# Side-chain replacements in a minibinder against a phage head-tail adaptor

The target is a phage head-tail adaptor.

Target sequence: MRLHEDFGFFKREKIDDGMGNFYGKWVMKFRTKAAITYRQGSETVQASRLEGKQPAFLSIRRFSSAEDITTDWCCCNMRDTEFDQKTGNFKGAVYNIRAINLEPSNRQYYRLTLEGGVAIG

Starting binder sequence: GPPVTKAQIDRLEEKNRAIATRLNDPDNPLVQEVYGFLEAKDNGELSSEELRAQFDRAADAVDARLAELDAQ

Structure prediction before any mutation:
């Protein structure tokens, strides 16, 4: 499989502000090469596009840190979206992760079901 | 020399991801070169001799880069 995209994966973590308060902040856990396929052709997928959502599949290689991904994480294409590590903020498109499965044709890869254009978190 | 094992490949890839994450730079030449090697291996494009040689160079470069980053 050829993985041409460069994706960052982020978890919202509790950060102590030093005064006994906590706030949530996106933290990059890793970045990896990926292949993205924008979904078309199903009635459900077409309905999501009409609502301004971007349904997609993302293929990444399996590795130990990728086993930690949950549907509370988000991801973005690191060439298209800026991430500020100091603030935990994004500038550009961000994808919610809706499902994590193995690729049917090759169990060495995860297939992630993504949805863009929705609120993360 | 002995064949490159899956565990060795997995550790190399993990280290390369750590570098990519710390640098936050998708165009970093080392990160790109190591991913290119991994892709060529996955696609069966390397002889056993090429695989051993490229793995050894990538592992040394990745270890050196991590040591450099850890010293900062």
């Amino acid at each position: 499989m050829r993985l041409h995209e460069d994706f960052g994966f982020f978890k919202r973590e509790k950060i102590d502000d030093g005064m006994g308060n906590f706030y949530g902040k996106w933290v990059m856990k890793f970045r990896t090469k990926a292949a993205i396929t924008y979904r078309q052709g199903s009635e459900t997928v077409q309905a999501s596009r009409l609502e301004g959502k971007q349904p997609a599949f993302l293929s990444i290689r399996r590795f130990s840190s990728a086993e930690d991904i949950t549907t509370d994480w988000c991801c973005c294409n690191m060439r298209d979206t800026e991430f500020d590590q100091k603030t935990g903020n994004f500038k550009g498109a961000v994808y919610n992760i809706r499902a994590i499965n193995l690729e049917p044709s090759n169990r060495q890869y995860y297939r992630l079901t993504l949805e863009g254009g929705v609120a993360i978190g | 020399g002995p064949p490159v094992t899956k565990a060795q490949i997995d550790r190399l890839e993990e280290k390369n991801r750590a570098i990519a994450t710390r640098l936050n730079d998708p165009d970093n030449p080392l990160v790109q070169e190591v991913y290119g090697f991994l892709e060529a291996k996955d696609n069966g494009e390397l002889s056993s001799e090429e695989l051993r040689a490229q793995f050894d160079r990538a592992a040394d470069a990745v270890d050196a880069r991590l040591a450099e980053l850890d010293a900062q």

However reasonable they look, the structures and binding effects described here are computed, not measured.

1. The first mutant introduces p.Glu13Ala, p.Asp25Asn and p.Asn43Leu into the starting binder, which serves as the initial baseline, and is predicted to be deleterious. Binder Glu13, in helix 1, lies against target Arg61 and forms a salt bridge with it, whereas binder Asp25 and Asn43 only graze the target. Alanine gives up both charge and bulk, which may leave target Arg61 poorly covered. The mutant cannot be placed reliably on the target, so its new contacts are unknown.

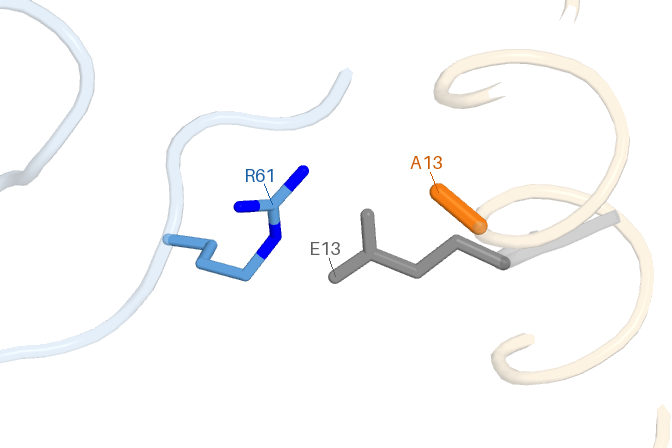
The p.Glu13Ala replacement is overlaid on the baseline pose near target Arg61, with the old side chain gray, the new one orange and the target blue. In every panel, a dashed line is a polar contact in that particular model; the text goes by what most predictions agree on, which may be fewer bonds.

2. Combining p.Arg17Met with p.Ala20Glu is predicted to be deleterious. In helix 1 of the baseline, Arg17 hydrogen-bonds to target Thr32 and rests against target Phe63, while binder Ala20 touches target Arg31. No dependable model of the mutant complex emerges. The methionine side chain cannot donate a hydrogen bond, which is one possible cause, but the effect of the added glutamate cannot be separated from it.

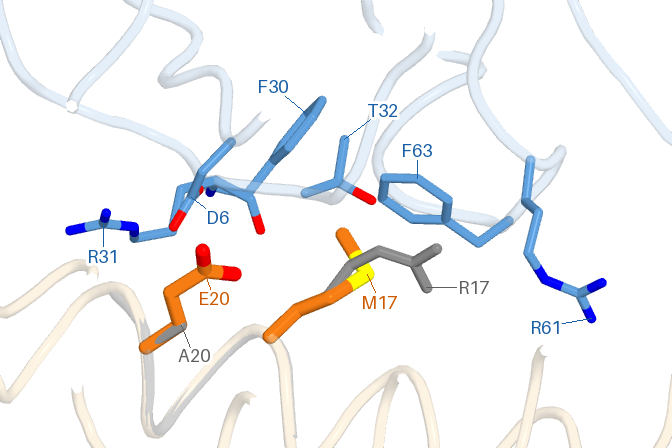
Overlaid on the baseline pose, p.Arg17Met and p.Ala20Glu appear with target Arg31, Thr32 and Phe63.

3. For p.Arg17Asp, p.Ala20Arg and p.Glu45Gly, the predicted effect is deleterious. The binding arrangement is uncertain, but each replacement has a plausible cost. Aspartate may be too short to reach target Thr32, the new arginine brings positive charge toward target Arg31, and glycine removes the salt bridge between the binder's loop residue Glu45 and target Arg2.

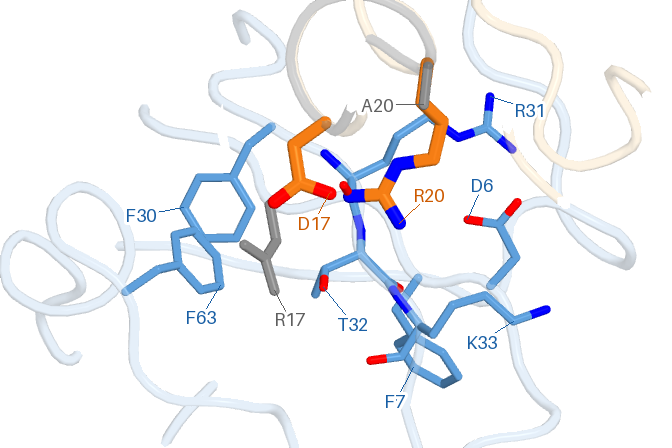
Target Arg31, Thr32, Lys33 and Phe63 surround p.Arg17Asp and p.Ala20Arg, drawn on the baseline pose.

4. A mutant carrying p.Glu13Lys, p.Asp25Glu and p.Asn43Met is deleterious in the prediction. Lysine reverses the charge facing target Arg61, so repulsion may take the place of a salt bridge. The other replacements affect only marginal contacts, those of binder Asp25 with target Arg31 and of binder Asn43 with target Met1 and Arg2. Position 13 is thus the natural suspect, although there is no trustworthy structure to confirm it.

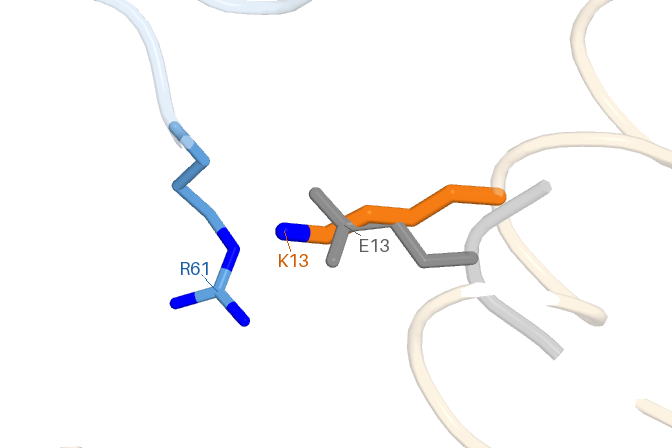
The p.Glu13Lys replacement is superimposed on the baseline pose beside target Arg61.

5. Together, p.Glu13Asp, p.Thr21Gln and p.Asn24Ile are expected to be deleterious. Binder Thr21 hydrogen-bonds to the backbone of target Arg31 and sits against target Met28 and Phe30, and binder Asn24 also touches that methionine. Glutamine may be too long for this close approach, while aspartate keeps the charge at position 13 but shortens its reach. The mutant's placement is unresolved, and the starting binder remains the baseline.

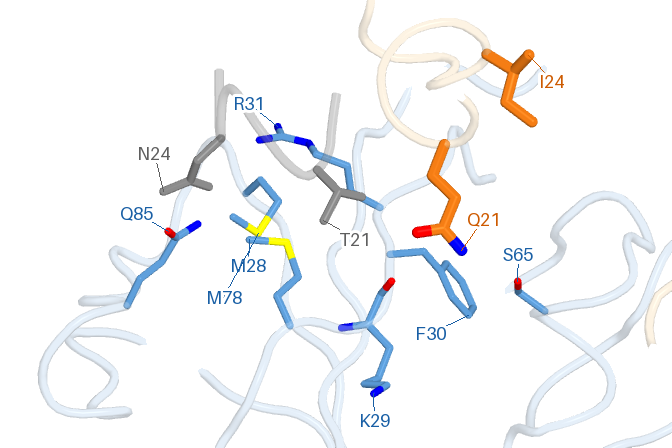
Here p.Asn24Ile and p.Thr21Gln are laid onto the baseline pose near target Met28, Phe30 and Arg31.

6. The replacements p.Arg17Gln, p.Ala20Ile and p.Thr21Ser are predicted to be strongly beneficial. Binder Gln17 keeps the hydrogen bond to target Thr32 and the contact with Phe63, adds a hydrogen bond to the target backbone at Arg31, and removes a positive charge from beside target Arg61. Binder Ile20 lays a larger nonpolar surface against target Thr32 and Lys33. Binder Ser21 preserves the backbone hydrogen bond that threonine makes, though not its packing against target Met28 and Phe30.

The binder also shifts as a whole. Its Glu14 gains hydrogen bonds to target Ser64, its Asn24 moves from target Met28 to Arg31, and its Pro26 loses contact with target Arg31 and a backbone hydrogen bond to Arg79. Reduced repulsion and fuller packing may both contribute, but no single replacement can be credited. This mutant becomes the baseline.

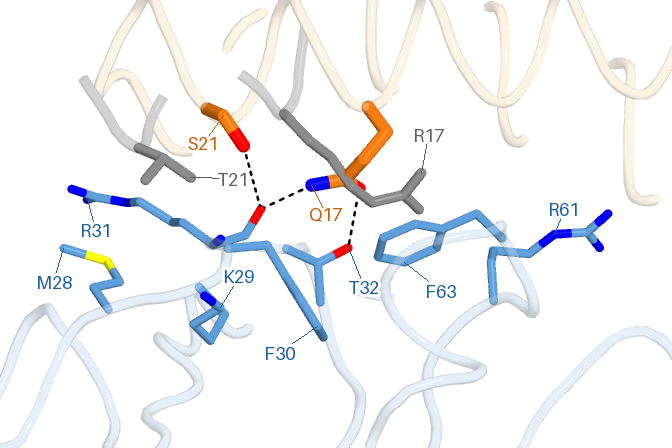
The replacements p.Arg17Gln and p.Thr21Ser are shown with target Arg31, Thr32, Arg61 and Phe63.

7. Introducing p.Gln17Trp, p.Pro26Tyr and p.Glu39Met has a strongly deleterious predicted effect. In the baseline, Gln17 bonds to target Arg31 and Thr32, the binder's loop residue Pro26 nestles against target Asp6 and Arg79, and Glu39 in binder helix 2 hydrogen-bonds to the backbone of target Met1. The large aromatic rings may crowd their sites, and methionine is a poor hydrogen-bond acceptor. No credible complex is obtained to distinguish these possibilities.

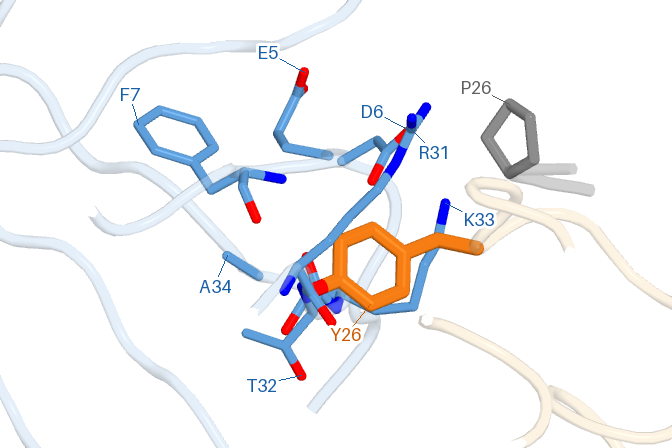
Set on the baseline pose, p.Pro26Tyr appears with target Asp6, Arg31 and Lys33.

8. The mutant with p.Gln8Arg, p.Glu14Lys and p.Asn43Asp is predicted to be beneficial. Binder Asp43 hydrogen-bonds to the backbone of target Met1, whereas asparagine merely brushes target Asn106. Binder Lys14 still bonds to target Ser64 but loses the bond to its backbone, and binder Asp10 now engages both the side chain and the backbone of that serine. Carboxylates are good acceptors for backbone amide groups, which may explain part of the gain. Position 8 has no persistent target contact before or after.

Elsewhere, binder Glu13 gains packing against target Phe63. Binder Gln17 loses its bond to the target backbone, and binder Ile20 and Asn24 no longer pack against target Thr32 and Arg31, respectively. All three replacements pass into the baseline.

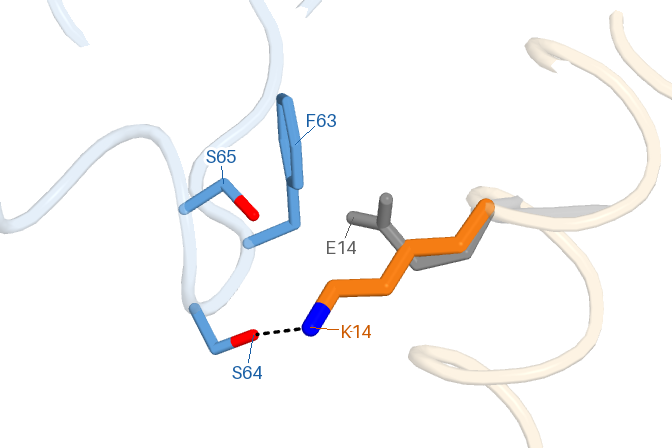
The p.Glu14Lys replacement is shown near target Phe63, Ser64 and Ser65, with the old binder laid onto the new pose.

9. With p.Lys14Arg, p.Asn24Thr and p.Asp42Met, the prediction is strongly deleterious. Binder Asp42, in helix 2, forms a salt bridge with target Arg61, hydrogen-bonds to target Tyr109 and lies against target Gln108. Methionine can supply packing but not those polar interactions. The hydrogen bonds from binder Lys14 to target Ser64 and from binder Asn24 to target Arg31 are also at risk, and the mutant has no well-defined binding position.

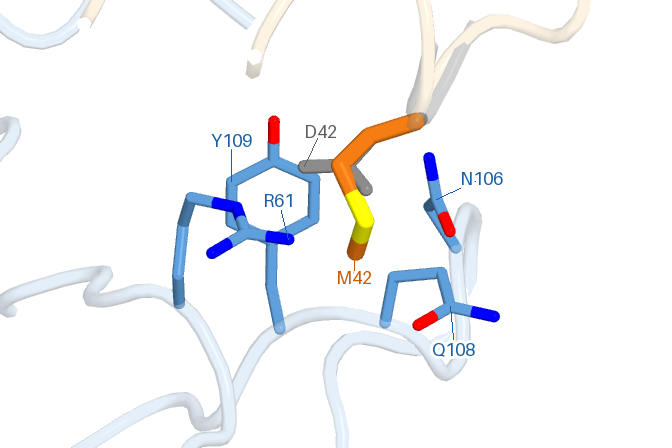
Target Arg61, Gln108 and Tyr109 are drawn around p.Asp42Met on the baseline pose.

10. The combination of p.Gln17Asp, p.Asp42Gln and p.Leu46Phe is computed to be markedly deleterious. Glutamine at binder position 42 can form hydrogen bonds but not the salt bridge with target Arg61, and the shorter aspartate at position 17 may lose hold of target Thr32 and Phe63. The binder's loop residue Leu46 has no lasting target contact to lose. These explanations rest on the baseline alone, because the mutant complex is uncertain.

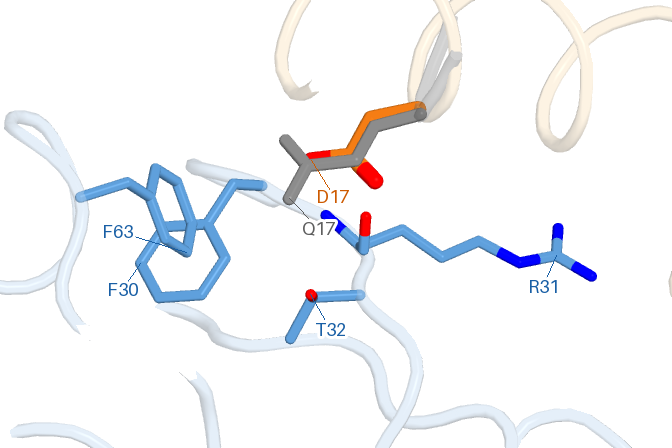
The p.Gln17Asp replacement is overlaid on the baseline pose with target Arg31, Thr32 and Phe63.

11. Pairing p.Asp25Leu with p.Glu39Ser is predicted to be strongly deleterious. In the current baseline, Glu39 lies against target Met1 and hydrogen-bonds to the backbone of target Leu3, a distance serine probably cannot span. Binder Asp25 only skims target Arg31, but replacing it could alter the loop that carries Pro26. The new contacts cannot be assigned with confidence.

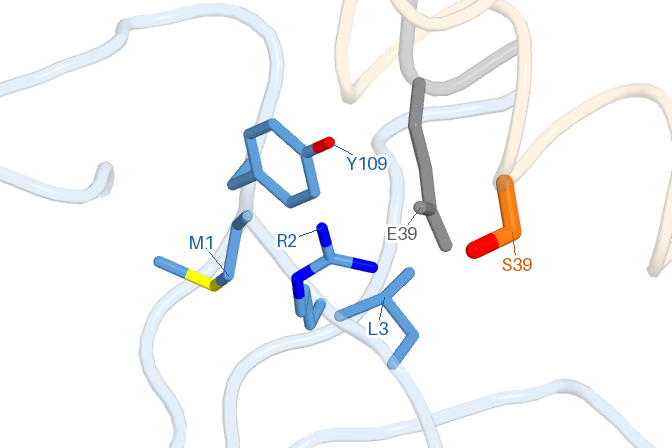
The p.Glu39Ser replacement appears with target Met1, Arg2, Leu3 and Tyr109.

12. The replacements p.Ile9Phe, p.Tyr35His and p.Glu39Ile are expected to be highly deleterious. Tyr35, in binder helix 2, rests against target Leu3 and Lys33 and hydrogen-bonds to target Thr32, and the smaller histidine may be unable to do both jobs. Isoleucine at position 39 has no polar side-chain group for the target backbone, while phenylalanine adds bulk where binder Ile9 scarcely reaches target Arg61. The mutant finds no convincing position on the target.

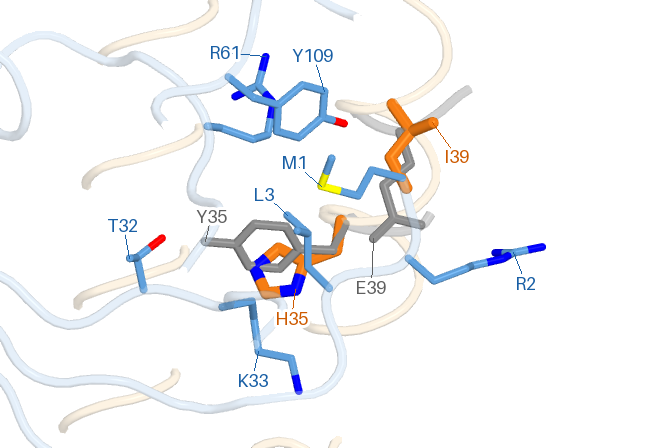
On the baseline pose, p.Tyr35His and p.Glu39Ile are shown with target Met1, Leu3, Thr32 and Lys33.

13. For p.Ile9Val, p.Glu13Pro and p.Glu39Gln, the computed effect is strongly deleterious. Proline lacks a backbone amide hydrogen and may distort helix 1 where binder Glu13 meets target Arg61 and Phe63. The other replacements are more conservative, although glutamine removes a negative charge near target Met1. Without a reliable mutant structure, their share of the loss remains open.

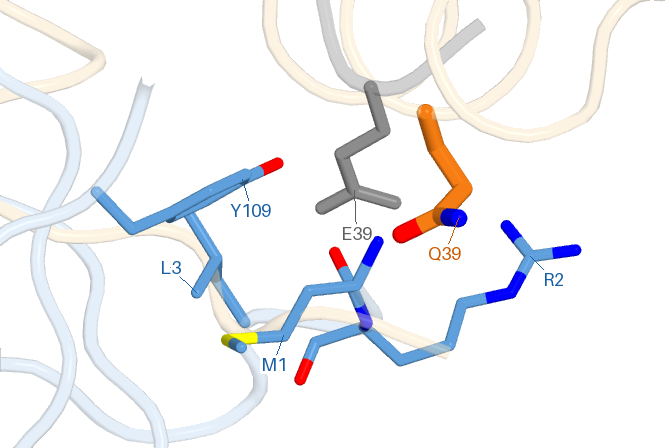
Target Met1, Arg2 and Leu3 accompany p.Glu39Gln, superimposed on the baseline pose.

14. A mutant bearing p.Glu13Phe and p.Lys41Leu is predicted to be beneficial. Binder Phe13 gives up the salt bridge but still lies against target Arg61 and Phe63, whose flat groups are suitable partners for an aromatic ring. Binder Leu41, in helix 2, makes only glancing contact with target Arg61, yet removes the positive charge that lysine holds near it. Either change could account for the gain, and the salt bridge at position 13 is evidently dispensable in this setting.

In addition, binder Asp27 gains a salt bridge with target Lys33, and binder Tyr35 bonds to that lysine's backbone. Binder Gln17 loses its packing against target Thr32, and binder Glu39 its hydrogen bond to target Leu3. Both replacements join the baseline.

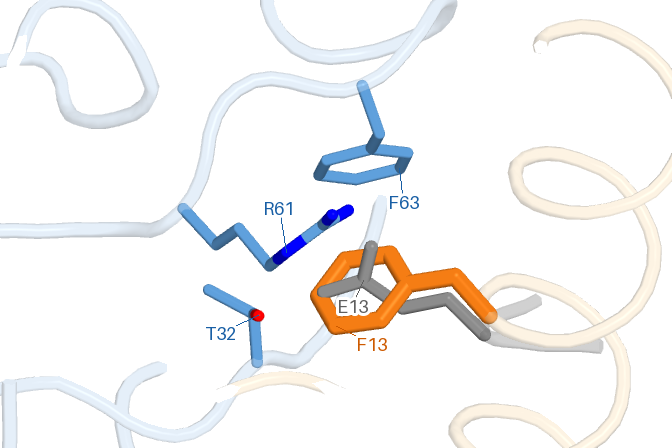
The p.Glu13Phe replacement is shown with target Thr32, Arg61 and Phe63.

15. Together, p.Asp27Gln and p.Asp42Tyr are strongly deleterious in the prediction. The binder's loop residue Asp27 forms salt bridges with target Lys33 and Arg79, and its Asp42 pairs with target Arg61. Neutralizing both probably spoils the charge match with this basic surface, and tyrosine may also crowd target Gln108 and Tyr109. No clear binding arrangement results.

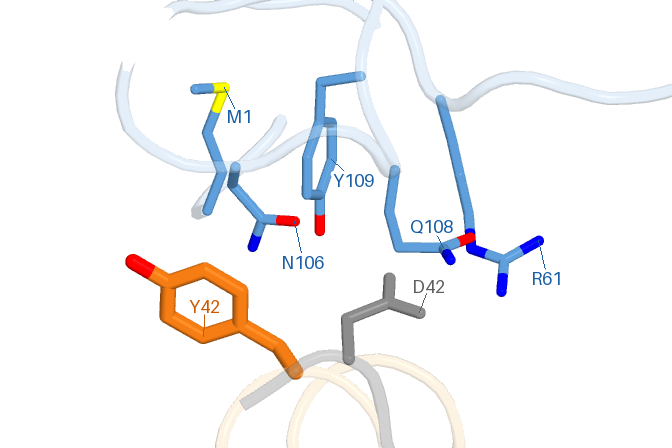
Laid onto the baseline pose, p.Asp42Tyr appears among target Arg61, Gln108 and Tyr109.

16. Introducing p.Asp10Glu, p.Lys14Asp and p.Gln17Asp is predicted to be markedly deleterious. Along helix 1 of the baseline, Asp10 and Lys14 hydrogen-bond to target Ser64, Gln17 bonds to target Thr32, and both Lys14 and Gln17 touch target Phe63. The mutant's geometry is uncertain, but every replacement changes side-chain length, which suggests that reach matters more here than extra negative charge.

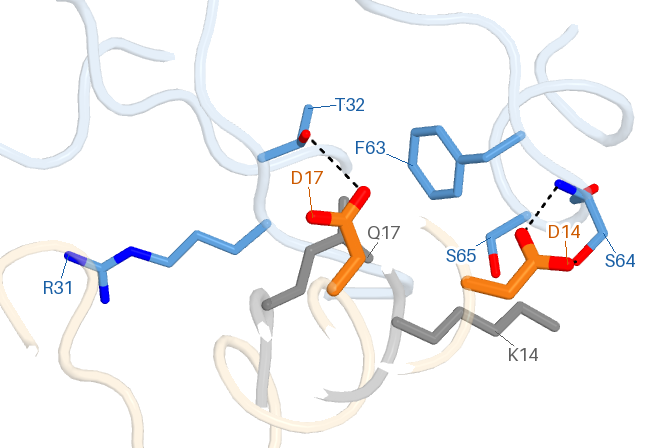
The replacements p.Gln17Asp and p.Lys14Asp are drawn with target Thr32, Phe63 and Ser64.

17. The mutant with p.Phe13Gly, p.Leu38Ile and p.Glu39Ile is expected to be strongly deleterious. Glycine removes the ring that covers target Arg61 and Phe63 and tends to destabilize helices. In binder helix 2, the beta-branched isoleucines may fit less well than Leu38 against target Arg61 and Glu39 against target Met1. The complex cannot be modelled dependably, and the baseline is unchanged.

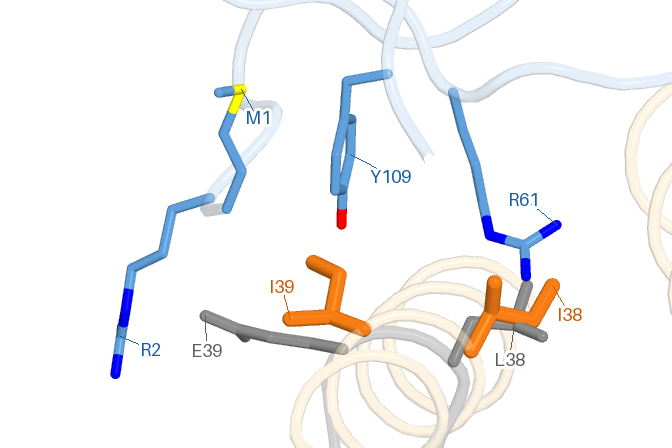
Here p.Glu39Ile and p.Leu38Ile are overlaid on the baseline pose with target Met1, Arg2, Arg61 and Tyr109.

The best design overall is mutant 14, which has a confidently modelled interface and is predicted to bind far better than the starting binder. It carries p.Gln8Arg, p.Glu13Phe, p.Glu14Lys, p.Arg17Gln, p.Ala20Ile, p.Thr21Ser, p.Lys41Leu and p.Asn43Asp.

Final binder sequence: GPPVTKARIDRLFKKNQAIISRLNDPDNPLVQEVYGFLEALDDGELSSEELRAQFDRAADAVDARLAELDAQ

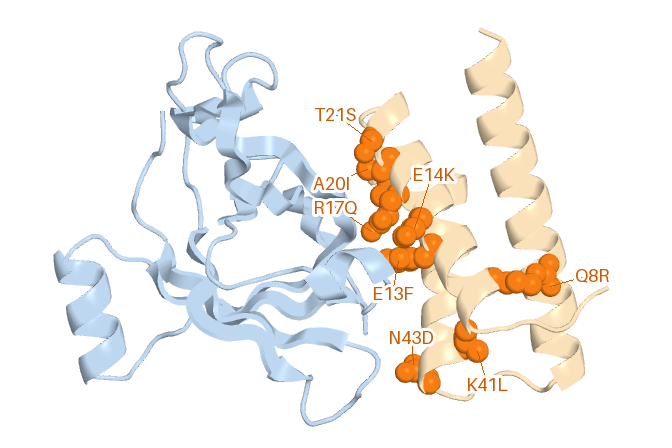
The whole final complex shows the target in pale blue and the binder in pale orange, with side chains that differ from the start as orange spheres.

Against this target, the predictions favor a binder that surrounds target Arg61 with an aromatic ring at position 13, leucine at 38, an uncharged residue at 41 and aspartate at 42. In binder helix 1, they favor Asp10 and Lys14 as hydrogen-bond partners for target Ser64, a neutral glutamine at 17 for target Thr32 and Phe63, and a nonpolar isoleucine at 20 against target Arg31 and Lys33. In the binder's loop, Asn24 bonds to target Arg31, Pro26 fits against target Asp6, and acidic Asp27 pairs with target Lys33 and Arg79. Binder Tyr35 offers a ring and a hydroxyl to target Leu3, Thr32 and Lys33, while binder Glu39 covers target Met1.

The predictions disfavor mutants that replace binder Glu39 or Asp42, put a small residue, proline or lysine at 13, or put aspartate, methionine or tryptophan at 17. They also suggest keeping positive charge away from target Arg61. Because every mutant combines replacements, these preferences are inferred from groups of changes and are not established for any position alone.